# Nanobody variants against a serine/threonine protein kinase

The target is a serine/threonine protein kinase from a Thermoprotei archaeon.

Target sequence: MKINVAKWAKALCYPRCSEEELKARLRELEKLGVEELLEEGRSSIDGLKVLGKGCVGVVVVAVARGAKLALKARRTDADRESLLREAEMLKVANSLGIGPRLIGATRNFLATELIEGEVIEEWFQCNPDASELIRVMRELLWQCFKLDQAGLDHGELSRAGRHILVSKSGAPVIVDFESASLHRKPRNVTSLCQYFLIRGRAAERVVEALGLSDEDKRRVLRLLRDYKRGASEASLKALLRGLKLT

Starting nanobody, numbered sequentially along the chain: EVQLLESGGGEVQPGGSLRLSCAASGFTISRYNMSWYRQAPGKQREWVSVIVRFGVSVYAESVKGRFTISRDNAKNTLYLQMSSLRAEDTAVYYCAKSRQGPGSESGDDPDYWGQGTLVTVKP

Predicted complex (target, then binder):
Amino acid sequence: MKINVAKWAKALCYPRCSEEELKARLRELEKLGVEELLEEGRSSIDGLKVLGKGCVGVVVVAVARGAKLALKARRTDADRESLLREAEMLKVANSLGIGPRLIGATRNFLATELIEGEVIEEWFQCNPDASELIRVMRELLWQCFKLDQAGLDHGELSRAGRHILVSKSGAPVIVDFESASLHRKPRNVTSLCQYFLIRGRAAERVVEALGLSDEDKRRVLRLLRDYKRGASEASLKALLRGLKLT
Amino acid sequence: EVQLLESGGGEVQPGGSLRLSCAASGFTISRYNMSWYRQAPGKQREWVSVIVRFGVSVYAESVKGRFTISRDNAKNTLYLQMSSLRAEDTAVYYCAKSRQGPGSESGDDPDYWGQGTLVTVKP
Repeated sequence: MKINVAKWAKALCYPRCSEEELKARLRELEKLGVEELLEEGRSSIDGLKVLGKGCVGVVVVAVARGAKLALKARRTDADRESLLREAEMLKVANSLGIGPRLIGATRNFLATELIEGEVIEEWFQCNPDASELIRVMRELLWQCFKLDQAGLDHGELSRAGRHILVSKSGAPVIVDFESASLHRKPRNVTSLCQYFLIRGRAAERVVEALGLSDEDKRRVLRLLRDYKRGASEASLKALLRGLKLT
Repeated sequence: EVQLLESGGGEVQPGGSLRLSCAASGFTISRYNMSWYRQAPGKQREWVSVIVRFGVSVYAESVKGRFTISRDNAKNTLYLQMSSLRAEDTAVYYCAKSRQGPGSESGDDPDYWGQGTLVTVKP
């Protein structure tokens, strides 16, 4: 394992930790087969490029077994003691073909497939054409339907802008299962529709590109109420038609 | 009608093993998330494990590595294989059906419980 500890400690142990905890975290990386860390990404920690920084963790690019992966390091000030629960939620999503492939997990690290692309909020700012937007939205709603049917609530899709990546191939990938649960009523379809329709840049672009009137939006809200009462394939298809995604 | 009937509880020495069964009728278990919960004397009922309708299993941290949830779809039966049992595993164990599934309305989850089976791990 060839990691410059002096350089990377601020990301691996963000915001700080004891030398004992840092050594324990380095042992976890060895267990995962991490060989090196790469300075890649659009976020930074004191000049160090990282893929992202959130309330629970810092995500960096790592190399294991000769392949790049996304490595999430649990923040030392996070509201949870372990990333293992998130890994289990991701495993459920992966069984449905959803999310980045889980590679491995420890208490403090989650290793997943590296998705090359951009967060969906940035993707919307690039003004995708209507056909591309329809394809992405339709795929995401079908993925959310599968999550709803499995009883897995993502928990963050009403604010989905940084929780969905659009890959270079144009495929949407739902990420960030840190708030996911099998113990809440799943609201993935309805939350995602809120992100697409209620306010913000995504909603403005969606309404414009699809030509959704206020009457169309009111009809979609009724269809969402129907979906909430009986989350069936038929109710999802009705919702897709109401959104002009068919 | 939905019925869940647990069996296989009993007394066991520390370090021992038991297999709990839950025979289900009135629905197809493979279409729903199926769970085990337990309730120790004087404590709140706590979640133990779930098998998601598509076959993935998730465990509470206190039982991970010692318990295995499984099902036999042909027998419409849910199982909990318990090993390395400890005194703190003493509880009434409940089989539970998730409301979440095809065409289900949301409500309290789980929506149906068995009567429970007692597991006692001797001191």

All structures here are computer models, and all effects on binding are predicted from them rather than measured.

1. The first variant makes the change Ser98Gly in the nanobody's CDR3 loop. The starting design has no reliably modelled position on the target, so no contacts can be assigned to Ser98. The change is predicted to be deleterious, and the start remains the working design. The variant cannot be placed reliably either, which leaves the result unexplained.

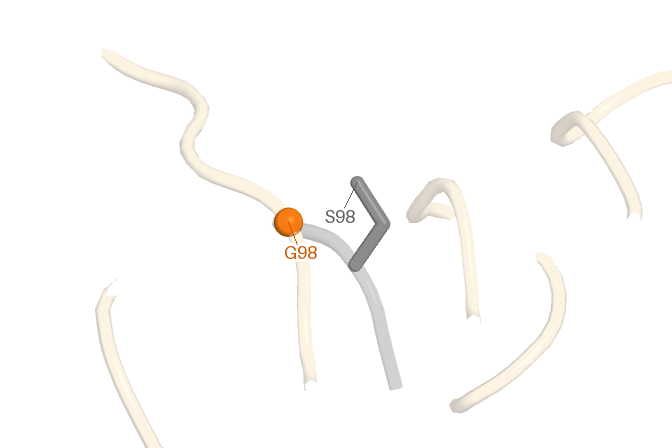
Ser98Gly, with no target residue near enough to draw; close-ups show the old side chain in gray, the new one in orange and target residues in blue. The close-ups each come from a single predicted structure, whose polar contacts are dashed; the discussion ignores those that don't recur across predictions.

2. Ser106Arg replaces a small polar CDR3 residue, also without known partners, with a long, positively charged one. This variant is predicted to bind more weakly, and serine stays. Its placement is too uncertain to blame any particular contact.

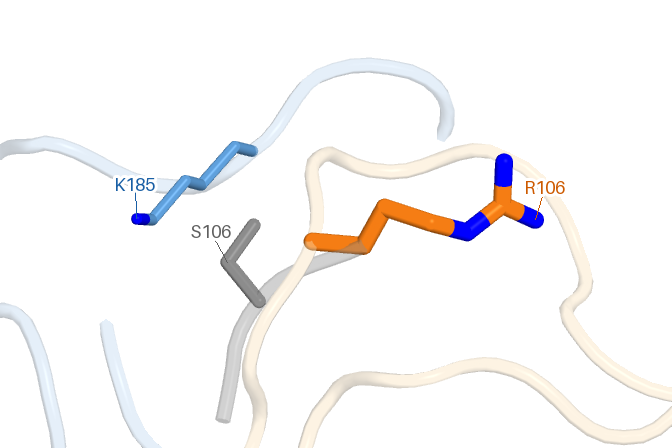
Ser106Arg, shown with target Lys185.

3. Glu105Trp exchanges an acidic CDR3 side chain, whose contacts are likewise undefined, for a large aromatic one. The prediction is weaker binding, so the change is dropped. Added bulk here does not settle the nanobody onto a site.

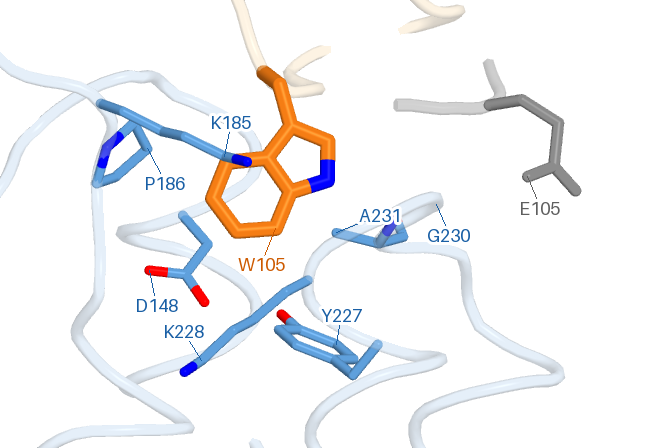
Glu105Trp, with target residues including Lys185, Pro186, Tyr227 and Lys228.

4. At the same position, Glu105Gln removes the charge while nearly preserving the shape. It is predicted to be deleterious, and glutamate remains. Both replacements lose a negative charge, which may matter, but there is no dependable interface against which to check that idea.

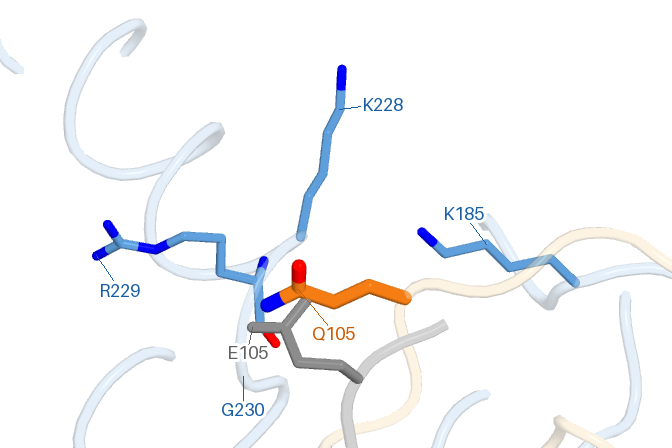
Glu105Gln, with target Lys185, Lys228, Arg229 and Gly230.

5. Gly103Trp puts a bulky ring on a flexible CDR3 position with no established contacts. Binding is expected to weaken, and the working design is unchanged. The loop may need glycine's backbone freedom, though the modelled complex is too uncertain to say.

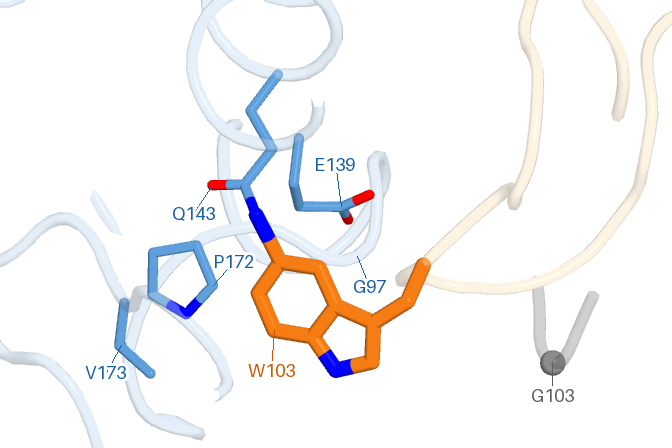
Gly103Trp, with target residues including Glu139, Gln143 and Pro172.

6. Pro102Val swaps the neighbouring proline, whose partners are also unknown, for a branched hydrophobic residue. The variant is predicted to bind more weakly and is set aside. It still lacks a well-defined binding position, so contacts offer no explanation.

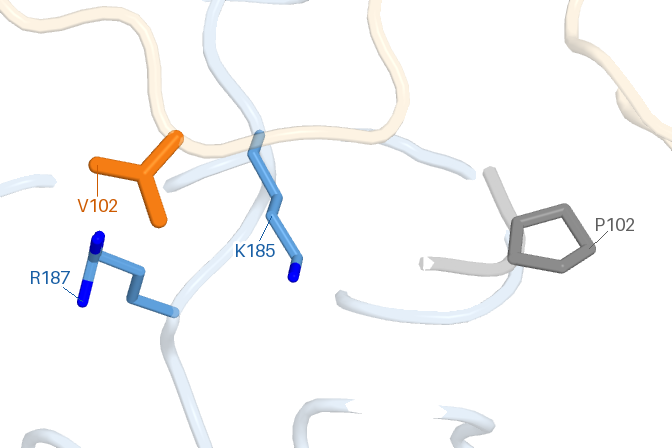
Pro102Val, drawn with target Lys185 and Arg187.

7. Gln100Trp replaces a flexible CDR3 amide, again without assignable contacts, with a rigid indole ring. The change is predicted to be strongly beneficial, and this variant becomes the working design. The nanobody now has a defined position, with Trp100 lying against target Arg184, Lys185 and Pro186. Arginine and lysine have long hydrocarbon stems beneath their charges, and together with proline they offer a surface suited to a broad ring. That fit probably anchors CDR3 on this target loop.

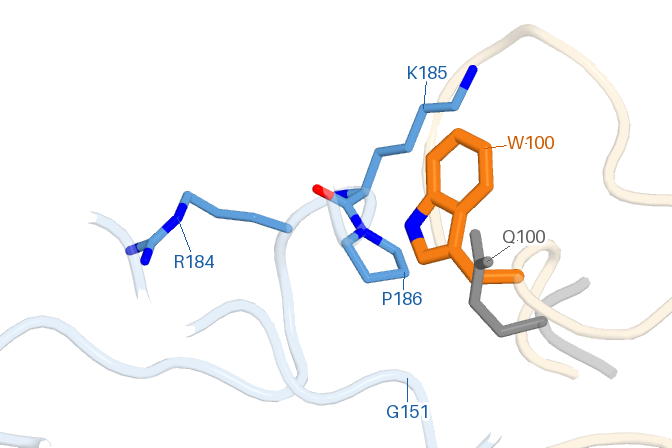
Gln100Trp, with target Gly151, Arg184, Lys185 and Pro186.

8. Phe54Arg alters a CDR2 residue that rests against Leu96, Gln149 and Ala150 on the target's helices. Weaker binding is predicted, so phenylalanine stays. Arg54 touches and hydrogen bonds to Gln149, but gives up the other two partners, and the nanobody shifts. Its Asn33 switches its hydrogen bond from the backbone of target Ala150 to that of Leu182. Nanobody Val58 replaces Val52 against target Val92, and nanobody Ser98 replaces Trp47 against target His183. The new contacts apparently do not repay the lost packing.

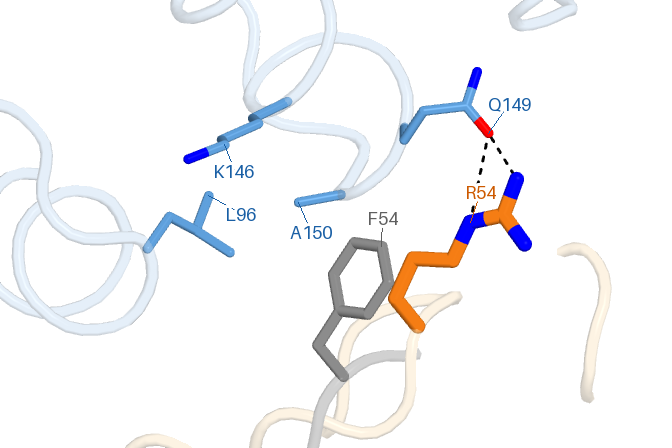
Phe54Arg, with target Leu96, Lys146, Gln149 and Ala150.

9. Asn33Ser in CDR1 comes together with Ser104Arg in CDR3. In the working design, Asn33 hydrogen bonds to the backbone of target Ala150, while Ser104 only grazes target Arg229. The pair is predicted to be strongly deleterious and is discarded. The nanobody can no longer be placed reliably. Serine may be too short to reach Ala150, although this variant alone cannot separate the two changes.

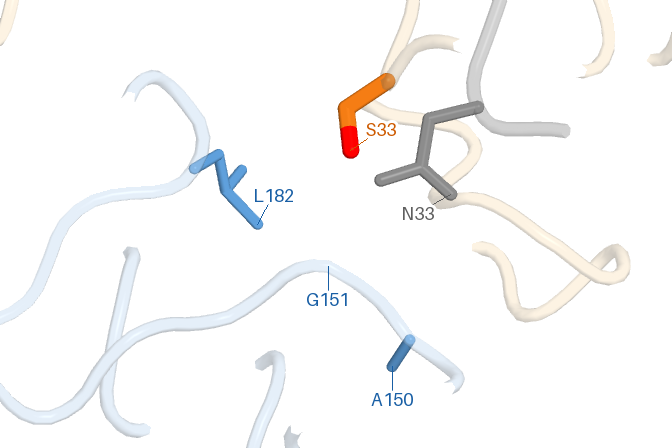
Asn33Ser, with target Ala150, Gly151 and Leu182.

10. Arg53Leu and Phe54Tyr change adjacent CDR2 residues. Arg53 hydrogen bonds to target Gln149, and Phe54 lies against target Leu96, Gln149 and Ala150. This variant is predicted to bind much more weakly, and neither change is kept. No dependable interface remains. Leucine's side chain cannot make arginine's hydrogen bond, and tyrosine adds a hydroxyl that needs room, so either or both could be responsible.

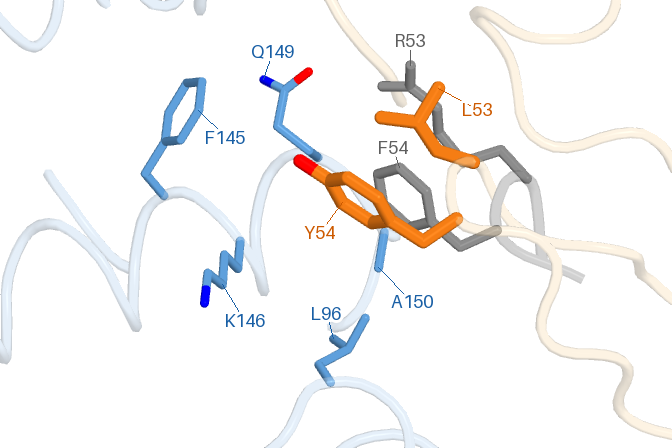
Arg53Leu and Phe54Tyr, with target residues including Leu96, Gln149 and Ala150.

11. Asn33Ser now appears alone, shortening the side chain that bonds to the backbone of target Ala150. Predicted binding is far weaker, and Asn33 is retained. The nanobody again loses its defined position, so this change is enough to do the damage without Ser104Arg. A backbone partner has little freedom to move toward a shorter side chain, which probably makes asparagine's reach important.

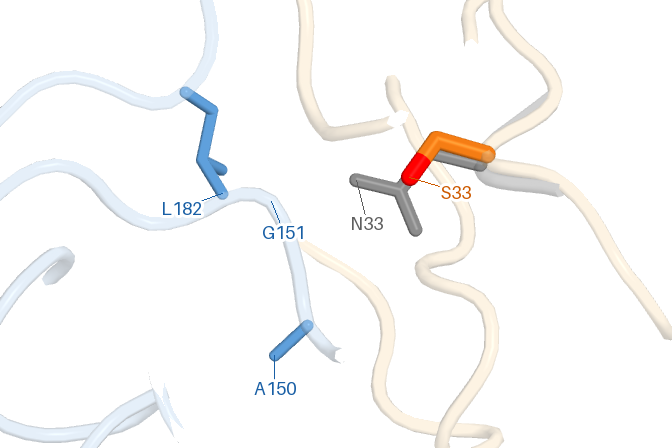
Asn33Ser as a single change, with target Ala150, Gly151 and Leu182.

12. Phe54Asn is paired with Glu105Asp. Phe54 contacts target Leu96, Gln149 and Ala150, whereas Glu105 has no consistent partner. Together the changes are predicted to be beneficial, and both join Trp100 in the working design. Asn54 hydrogen bonds to target Ser95, while nanobody Val56 loses its close packing against that serine. Asp105 keeps the negative charge and still makes no lasting contact. A compact amide able to pair with Ser95 may suit position 54 better than a ring or a long arginine, but neither change is tested alone, so the credit belongs to the pair.

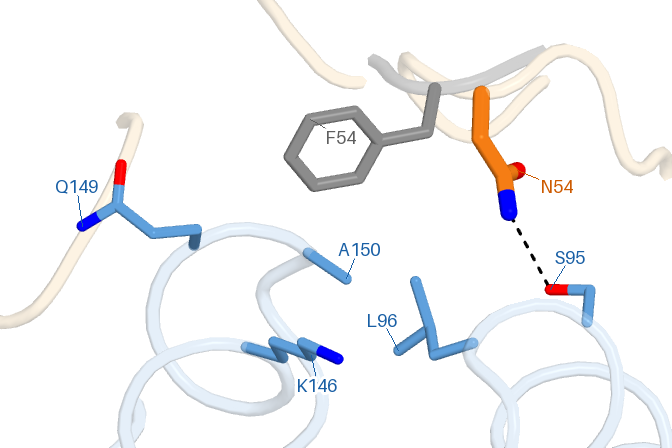
Phe54Asn, with target residues including Ser95, Leu96, Gln149 and Ala150.

13. Gly101Arg and Gly103Ile add side chains to two CDR3 glycines that lightly brush target Gln149 and Lys185, respectively. The predicted effect is strongly deleterious, and both glycines stay. The complex becomes too uncertain to assign new contacts. One or both glycines may let the loop bend so as to present Trp100, or there may simply be no room for larger residues.

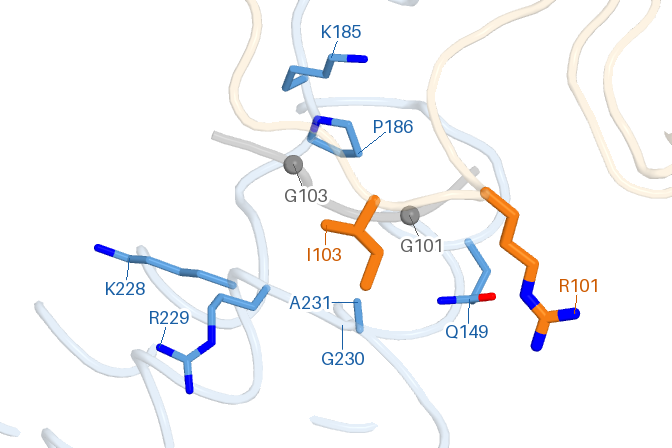
Gly101Arg and Gly103Ile, with target residues including Gln149, Lys185, Pro186 and Arg229.

14. Ser106Asn lengthens a CDR3 residue that makes only glancing contact with target Lys185. The variant is predicted to bind more tightly and becomes the working design. Asn106 hydrogen bonds to Lys185, and nanobody Trp100 gains a hydrogen bond to the backbone of target Arg184. A neutral amide plausibly reaches the lysine better than serine does. It also avoids the positive charge of Ser106Arg, although that change was made before Trp100 was present.

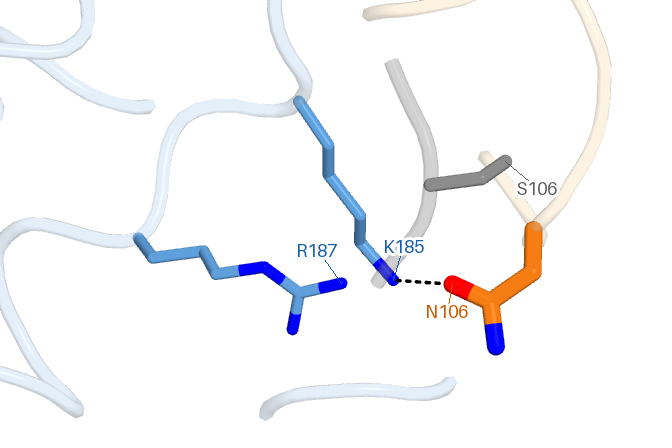
Ser106Asn, with target Lys185 and Arg187.

15. Val56Ala trims a CDR2 side chain that skims target Lys91, Val92 and Ser95. Much weaker binding is predicted, so valine is kept. The nanobody no longer has a well-defined position. Such light contacts do not readily explain so large an effect, and valine's branched shape may instead help support CDR2.

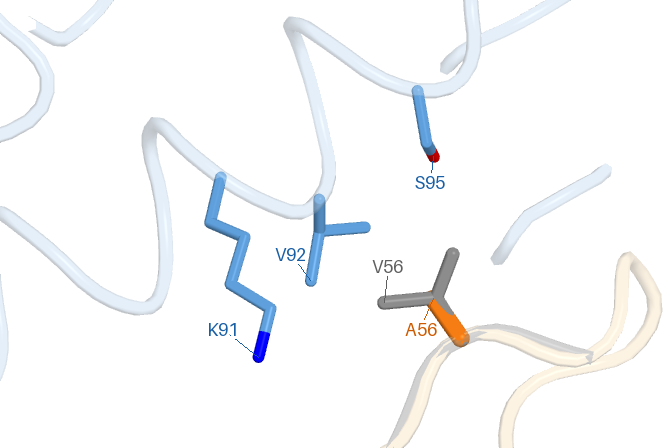
Val56Ala, with target Lys91, Val92 and Ser95.

16. Val50Trp and Val56Ile enlarge two CDR2 residues. Val50 just reaches target Leu182, and Val56 sits loosely by target Lys91, Val92 and Ser95. The combination is predicted to be strongly deleterious and is not carried forward. Trp50 presses against target Leu182 and His183, and Ile56 against Ser95, but the nanobody moves. Its Trp47 loses its packing against His183, and its Arg53 loses both a hydrogen bond to target Gln149 and packing against Ala150. The extra bulk seems to displace more useful contacts, though each change's share is unknown.

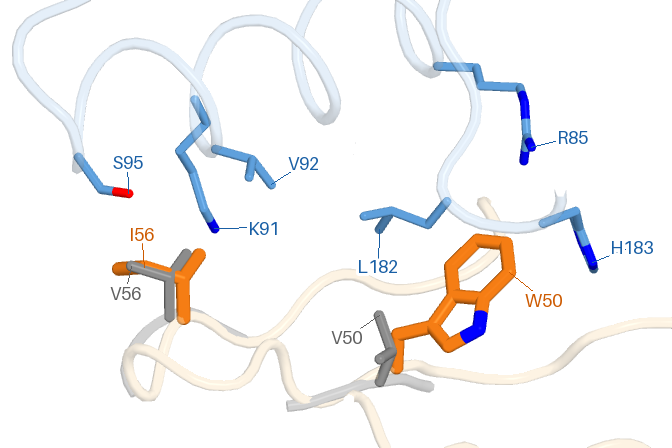
Val50Trp and Val56Ile, with target residues including Val92, Ser95, Leu182 and His183.

The best design overall is variant 14, which carries Phe54Asn, Gln100Trp, Glu105Asp and Ser106Asn. It is predicted to bind far more tightly than the start, with a confidently modelled interface.

Final sequence: EVQLLESGGGEVQPGGSLRLSCAASGFTISRYNMSWYRQAPGKQREWVSVIVRNGVSVYAESVKGRFTISRDNAKNTLYLQMSSLRAEDTAVYYCAKSRWGPGSDNGDDPDYWGQGTLVTVKP

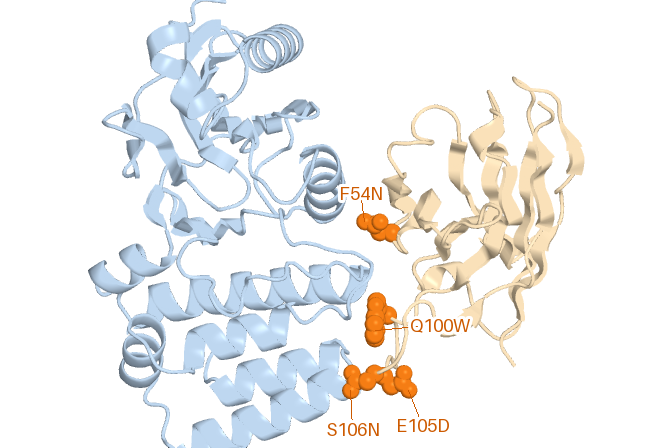
The whole final complex, with the target in pale blue, the nanobody in pale orange and the side chains that differ from the start as orange spheres.

The predictions favor a binder that holds both the target loop from Leu182 to Pro186 and the nearby helices. On the loop, they favor a broad aromatic ring at nanobody position 100 and a neutral amide at 106 to pair with target Lys185. Framework Trp47 adds packing against target His183.

On the helices, the favored design uses nanobody Asn33 to bond to the backbone of target Ala150, and nanobody Arg53 to bond to both the side chain and backbone of target Gln149. A short amide at position 54, favored in combination with Asp105, reaches target Ser95, while the nanobody's hydrophobic Val52 sits against target Val92, Ala150 and Leu182. The model also shows contacts at other unvaried positions: the backbone of nanobody Ser57 bonds to target Lys91, and target Glu88 meets nanobody Val58 and forms a salt bridge with framework Lys64.

The predictions argue against serine at nanobody position 33, arginine at 54 and alanine at 56. They also disfavor Arg53Leu with Phe54Tyr, enlarging Val50 and Val56 together, and replacing both Gly101 and Gly103 with bulky residues. They favor new contacts that leave the rest of this interface largely in place.